Q: The target is a pyridoxamine 5'-phosphate oxidase N-terminal domain-containing protein from a Candidatus Bathyarchaeota archaeon.

Target sequence: MSFCVCTKMVKLDDKIREAFSSQRTIPMATVNKEGIPNVIYVGMWWWEDEETLCVINNYLRKTLKNIHDNGWASFVCWGKNGSFQIKCKAEDITEGPVYEKGHKIATDREKPFPGRSVIACKVVELYQGSGGEGAGDRIL

Starting nanobody: EVQLVESGGGLVQAGGSLRLSCVASGIPISIFSMAWYRQPPGNERDWVATIQFGGTFYADSVKGRFTVSRDNAKNTLYLQMNSLEPEDTATYYCWDQFNQIWGQGTLVTVSS

Co-folded model of the target and the binder:
Amino acid sequence: MSFCVCTKMVKLDDKIREAFSSQRTIPMATVNKEGIPNVIYVGMWWWEDEETLCVINNYLRKTLKNIHDNGWASFVCWGKNGSFQIKCKAEDITEGPVYEKGHKIATDREKPFPGRSVIACKVVELYQGSGGEGAGDRIL
Amino acid sequence: EVQLVESGGGLVQAGGSLRLSCVASGIPISIFSMAWYRQPPGNERDWVATIQFGGTFYADSVKGRFTVSRDNAKNTLYLQMNSLEPEDTATYYCWDQFNQIWGQGTLVTVSS
Repeated sequence: MSFCVCTKMVKLDDKIREAFSSQRTIPMATVNKEGIPNVIYVGMWWWEDEETLCVINNYLRKTLKNIHDNGWASFVCWGKNGSFQIKCKAEDITEGPVYEKGHKIATDREKPFPGRSVIACKVVELYQGSGGEGAGDRIL
Repeated sequence: EVQLVESGGGLVQAGGSLRLSCVASGIPISIFSMAWYRQPPGNERDWVATIQFGGTFYADSVKGRFTVSRDNAKNTLYLQMNSLEPEDTATYYCWDQFNQIWGQGTLVTVSS
């Protein structure tokens, strides 16, 4: 039993992160205080490190409110490189290096986007995605 | 007219090095994700390495030996392959996540 409460962080290996990165867009689910879900596709996102998925906030409304209220977000990927689900605790980042990265990505384009903030989503759980009897099983 | 064109493949002996290039045309090189894949003879295409805005990551079989990088000014993705092994023999493809397109491939043969 490792029982320092050392870390609850979930570090995703490279192959799992590539399964998400191989997709142009991924679904992002959030929930409000009453338990009502909201789902959008996100197209401007990246892995900041082994445990953090960053989403650029250009025009988020209900998703952003849900993140401010409780910080829960979930993502899935589906493809030849694997099918996975992650559950994350998210923070709305409005300044600092991570914000500056996301803002630059959004604005350094022929048709720029606002890049209002970056939603930094720390992975806390990993699940097997669709595809047979193991679908939905917790991996980490 | 988006194209990815790989080059730099060839015959090399085990322990050697090669640098592959992938030149993009018709678009600026993606700052979100580009990747190298490889298809060994008679096998399926396998993921090798990915470069994103936030960093790079690698398949276990190539960690420590291969390095992916890009030069935005030259609109070019690179794969530096060191300590090559016969098992690295494959056609190497670059892939652009945003446009979902592949290059034509470049053959790497590693002899013992």

A: All structures and binding effects here are model predictions, not laboratory measurements.

Q: With each chain numbered sequentially, what does Gln97Leu in the binder's CDR3 do?

A: It makes a far poorer predicted binder. Gln97 hydrogen-bonds to the backbone of target Ser21 and Gln23 and rests against Arg24. Leucine's side chain cannot form those bonds, which may be why the model cannot place the variant reliably. The start remains the running best.

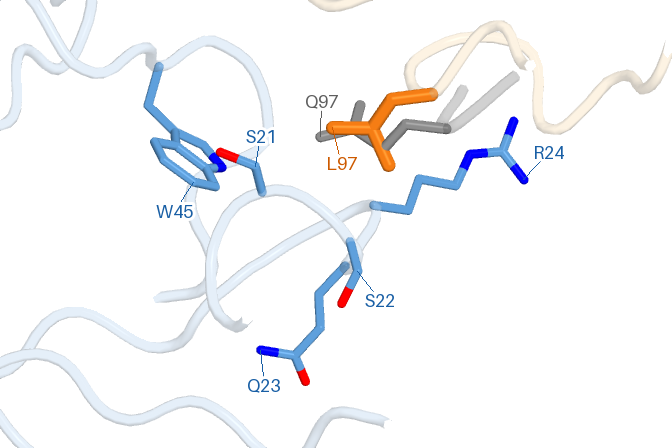
Gln97Leu near target Ser21, Gln23 and Arg24, with the old side chain gray, the new one orange and target residues blue. These views use one predicted model apiece and draw its polar contacts as dashes; the text follows the consensus of the predictions, so the two can differ.

Q: What about Phe57Lys + Gln97Tyr, in CDR2 and CDR3?

A: The pair is predicted to bind much more weakly and is dropped. Binder Phe57 lies against target Asp14, Arg17 and Trp47. Lysine replaces that ring with a positive charge near an arginine, while tyrosine removes Gln97's amide. Either could hurt, and no dependable complex emerges.

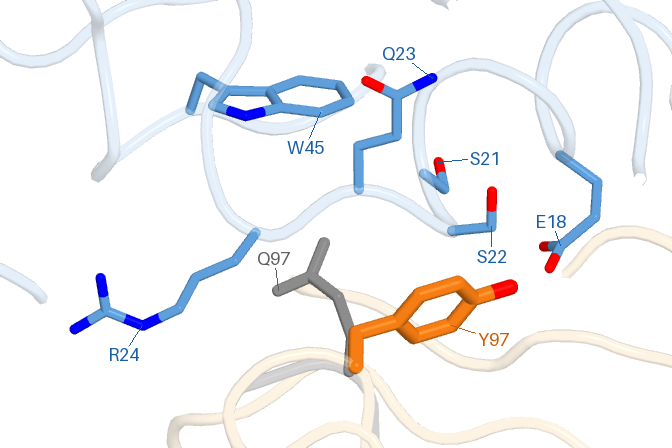
Gln97Tyr, overlaid on the earlier design's pose, near target Ser21, Gln23 and Arg24.

Q: And Phe57Val alone?

A: It underperforms badly in silico, so Phe57 stays. The variant's placement is uncertain, but short, branched valine probably cannot cover the target surface that the ring spans, from helical Arg17 to Trp47 on a strand.

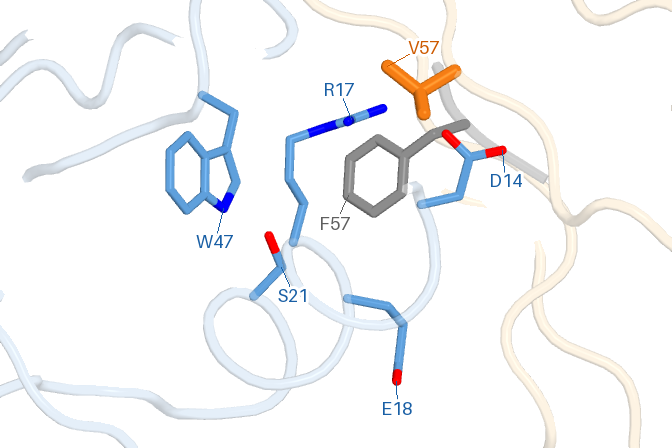
Phe57Val beside target Asp14, Arg17 and Trp47.

Q: How does Thr50Ile + Tyr58Phe in CDR2 fare?

A: Predicted binding is about the same, and neither edit is kept. Binder Thr50 hydrogen-bonds to target Glu18, whereas isoleucine simply touches Glu18 and Ser21. Binder position 58 bonds to target Asp14 through its backbone, so that link survives losing the hydroxyl. Gains and losses elsewhere may cancel out.

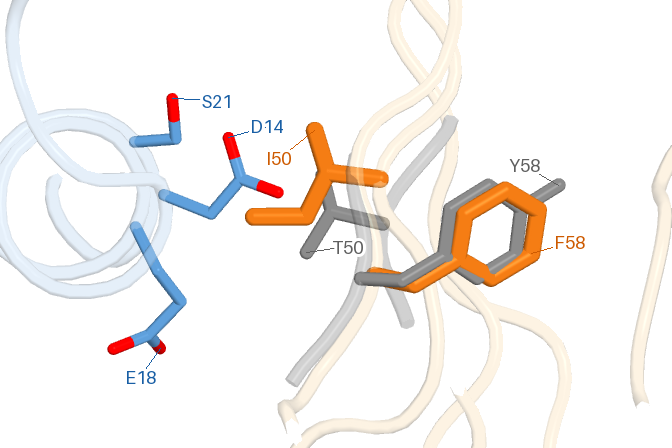
Thr50Ile + Tyr58Phe with target Asp14, Glu18 and Ser21.

Q: What comes of Phe53Gln + Gln97Leu?

A: This variant is far less likely to bind, by the model, and is discarded. Phe53, in the binder's CDR2, sits against target Trp46 and Ile105, a nonpolar patch, but glutamine's contacts cannot be established. Gln97Leu is already very damaging alone, so this step says little about position 53.

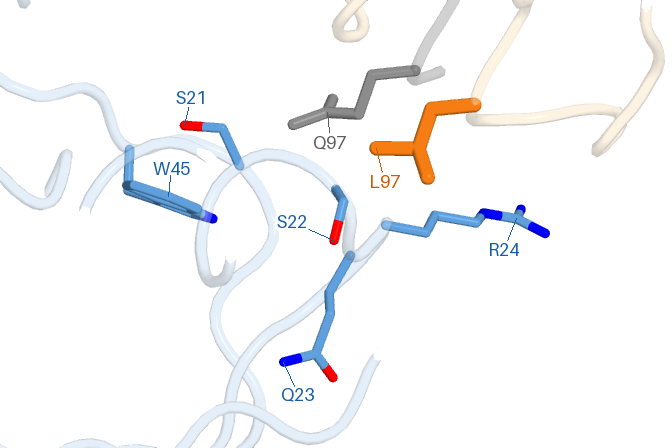
Gln97Leu among target Ser21, Ser22, Gln23 and Arg24.

Q: What happens with Phe98Trp in CDR3?

A: The modelled interaction gets stronger, making this the running best. Binder position 98 keeps its backbone hydrogen bond to target Arg24, while its packing moves from that arginine to Met44. Binder Gln100 now meets target Arg24, and binder Gln52 reaches target Trp46. The larger ring may suit methionine's flexible, nonpolar side chain.

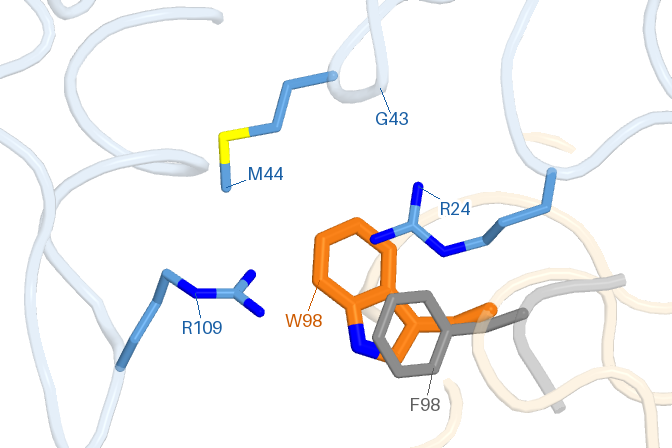
Phe98Trp near target Arg24, Met44 and Arg109.

Q: On that background, what does Phe53Tyr + Phe57Tyr do?

A: It performs about equally in silico, so the running best stands. Binder Tyr53 leaves target Trp46 and Ile105 for Lys101. Binder Tyr57 stays against target Trp47 and adds a hydrogen bond to Arg17. The nanobody shifts, gaining CDR1 contacts but losing hydrogen bonds to target Asp14, Glu18 and Ser21, apparently an even trade.

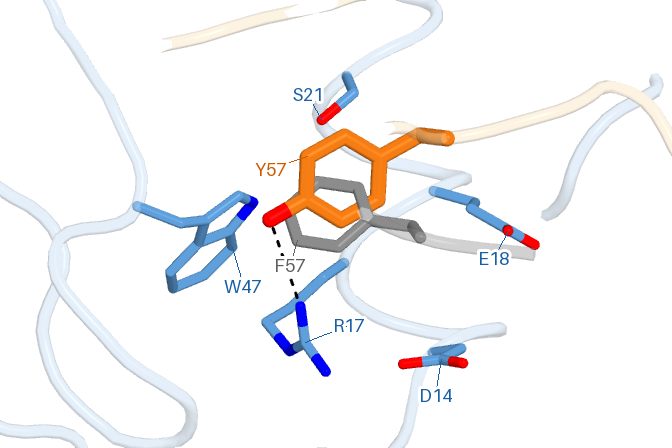
Phe57Tyr with target Arg17, Glu18, Ser21 and Trp47.

Q: How about Ile31Leu + Phe32Ile in CDR1?

A: The result is a better predicted binder, and both edits carry forward. Binder Ile31 only grazes target Ile105 and Arg109; leucine settles against both and Asp108, with a backbone hydrogen bond to Arg109. Binder Phe32 touches target Met44 and Trp45, whereas isoleucine makes no lasting contact. A salt bridge also appears between binder Asp46 and target Lys80. Leucine, branching farther from the backbone, may fit better, but neither edit can be credited alone.

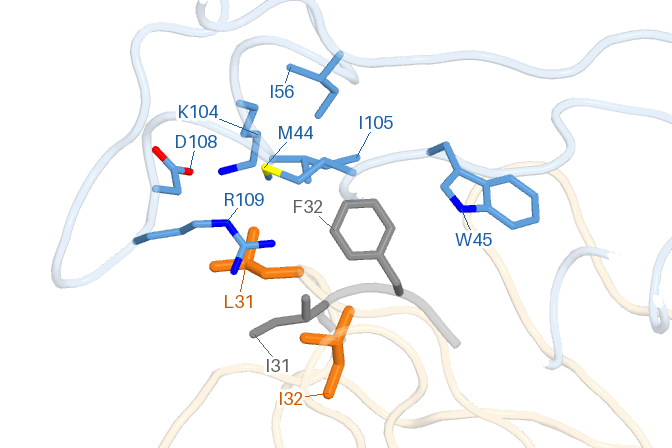
Ile31Leu + Phe32Ile near target Met44, Trp45, Ile105, Asp108 and Arg109.

Q: What follows from Phe53Ala + Trp98Phe, which restores the original residue at 98?

A: It is predicted to bind more tightly and becomes the running best. Binder Ala53 loses target Ile105 but retains the Trp46 contact and a backbone hydrogen bond to Lys101, so a ring seems unnecessary there. Binder Trp98 by now bonds to the backbone of target Trp45; phenylalanine instead bonds through its own backbone to target Arg24 and nestles among Met44, Arg109 and Phe113.

Binder Leu31 also moves from target Asp108 and Arg109 to Lys101 and Lys104. Since tryptophan wins in the earlier step, either alanine supplies this gain or the preference at 98 depends on its surroundings.

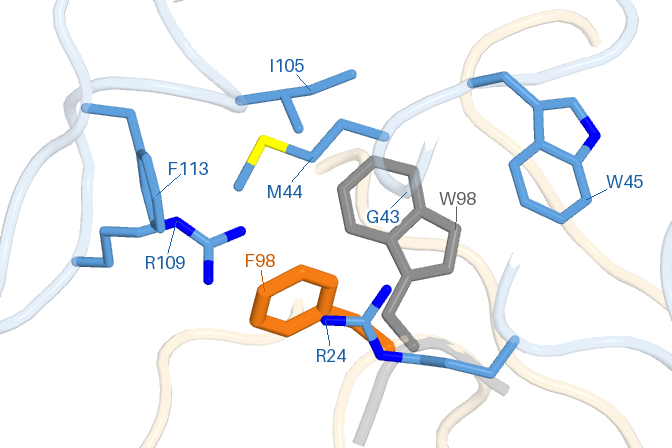
Trp98Phe among target Arg24, Met44, Trp45, Arg109 and Phe113.

Q: And Ala53Asp + Phe57Leu?

A: The modelled interaction gets much weaker, and both edits are set aside. No trustworthy arrangement is found. Aspartate would put a charge beside target Trp46, while leucine removes the flat ring lying across target Arg17 and Trp47. This step cannot separate those possible costs.

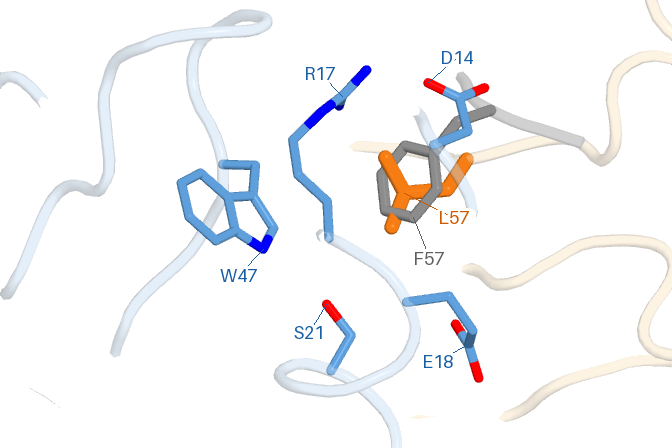
Phe57Leu beside target Asp14, Arg17 and Trp47.

Q: What does Gln52Val + Gln100Trp, in CDR2 and CDR3, give?

A: It gives a much poorer predicted binder, which is not kept. Binder Gln52 hydrogen-bonds to target Ser21 and the backbone of target Trp47, something valine's side chain cannot do. Tryptophan adds bulk where binder Gln100 meets target Arg24. Without a reliable structure, the blame stays unassigned.

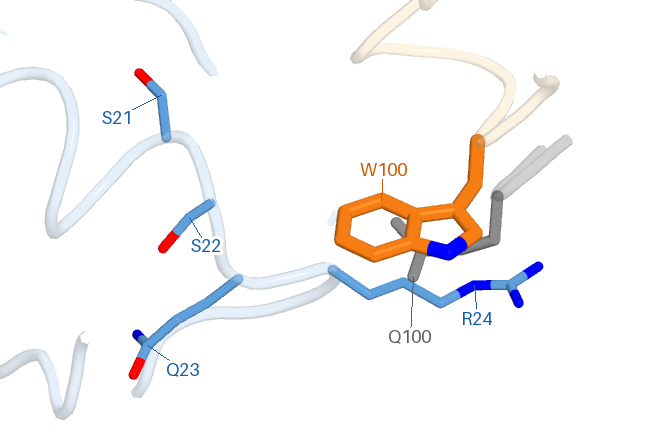
Gln100Trp near target Gln23 and Arg24.

Q: How does Phe57Leu do by itself?

A: It is predicted to bind far more weakly, so phenylalanine remains. Leucine still touches target Asp14, Arg17 and Glu18 but loses Ser21 and Trp47. The salt bridges from binder Glu44 and Asp46 to target Lys80 also disappear. With valine failing too, and tyrosine tolerated in a pair, this site seems to need an aromatic ring's reach and flatness, beyond mere hydrophobicity.

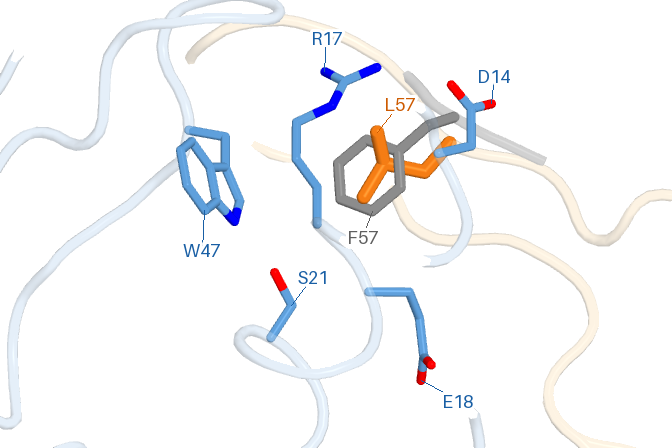
Phe57Leu with target Asp14, Arg17, Glu18, Ser21 and Trp47.

Q: What about Tyr58Phe + Phe98Leu?

A: The variant is about as likely to bind, by the model, and the running best is unchanged. Both backbone hydrogen bonds persist, from binder 58 to target Asp14 and from binder 98 to target Arg24. Leucine keeps target Met44 but gives up Arg109 and Phe113, suggesting that the ring matters less here than at 57.

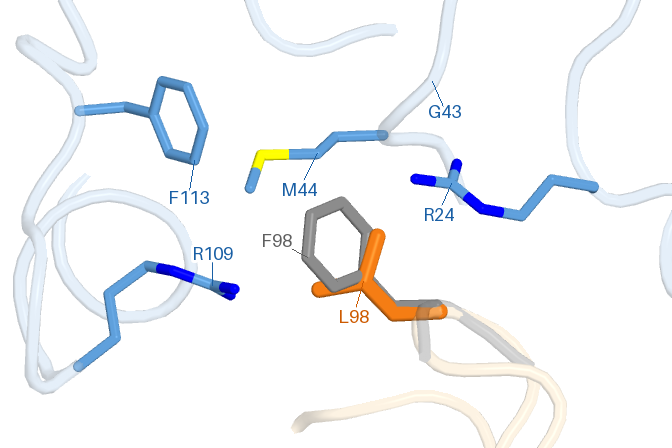
Phe98Leu near target Arg24, Met44, Arg109 and Phe113.

Q: What is the effect of Pro28Asp in CDR1?

A: It underperforms in silico and is dropped. Binder Pro28 rests against target Asp108, so aspartate brings like charges together. Repulsion is a plausible cause, though losing proline's rigidity could contribute.

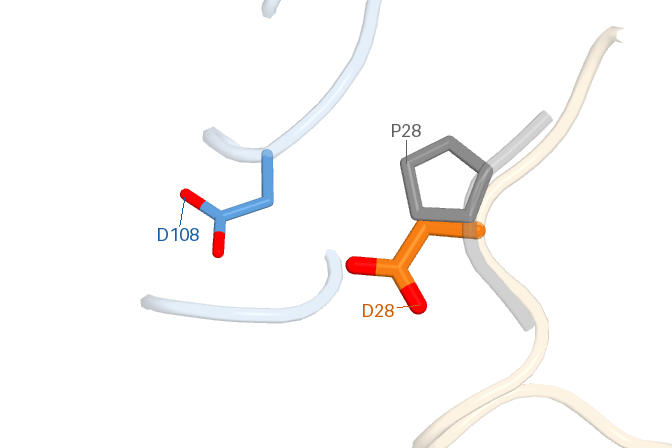
Pro28Asp beside target Asp108.

Q: And Gln52Val + Phe98Asp?

A: Binding becomes far less likely, by the model, and neither edit is adopted. The complex cannot be placed with confidence. Valine removes Gln52's hydrogen-bonding amide, and aspartate would put a charge against target Met44 and Phe113. Both variants containing Gln52Val fare badly, but neither isolates it.

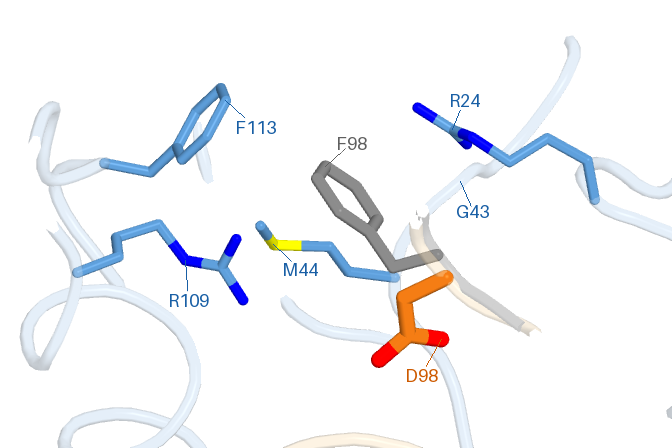
Phe98Asp, overlaid on the earlier design's pose, near target Arg24, Met44, Arg109 and Phe113.

Q: Which design is best overall?

A: The one carrying Ile31Leu + Phe32Ile + Phe53Ala, with position 98 back at phenylalanine. It is a far better predicted binder than the start, and its interface is modelled with confidence.

Final sequence: EVQLVESGGGLVQAGGSLRLSCVASGIPISLISMAWYRQPPGNERDWVATIQAGGTFYADSVKGRFTVSRDNAKNTLYLQMNSLEPEDTATYYCWDQFNQIWGQGTLVTVSS

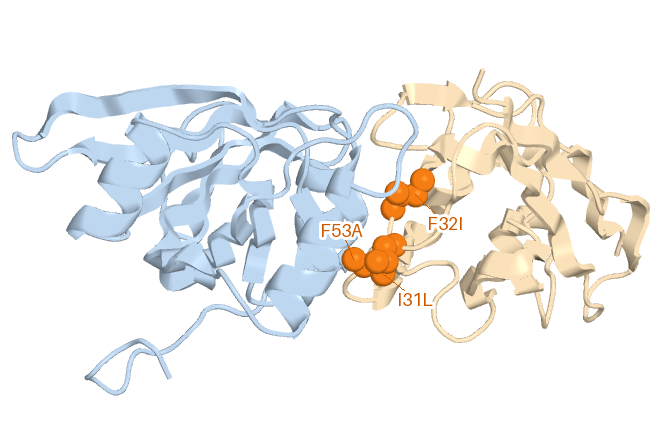
The whole final complex, target pale blue and binder pale orange, with side chains that differ from the start as orange spheres.

Q: What does this target want from a binder?

A: The predictions most clearly favor an aromatic ring at binder 57, spanning target Arg17 and Trp47, and glutamine at binder 97, bonding to the target backbone at Gln23. Glutamine at binder 52 also looks valuable, though that evidence comes from paired edits.

They favor leucine at binder 31, against the target helix bearing Lys101 and Ile105, together with isoleucine at binder 32 and alanine at 53. Binder 98 accepts several sizeable nonpolar side chains beside target Met44. The modelled interface also draws on the framework, with salt bridges from binder Glu44 and Asp46 to target Lys80, and from binder Lys63 to target Asp14.

The predictions argue against smaller aliphatic residues at binder 57, leucine at 97 and a negative charge facing target Asp108. Less certainly, they disfavor valine at binder 52 and aspartate at 53 or 98.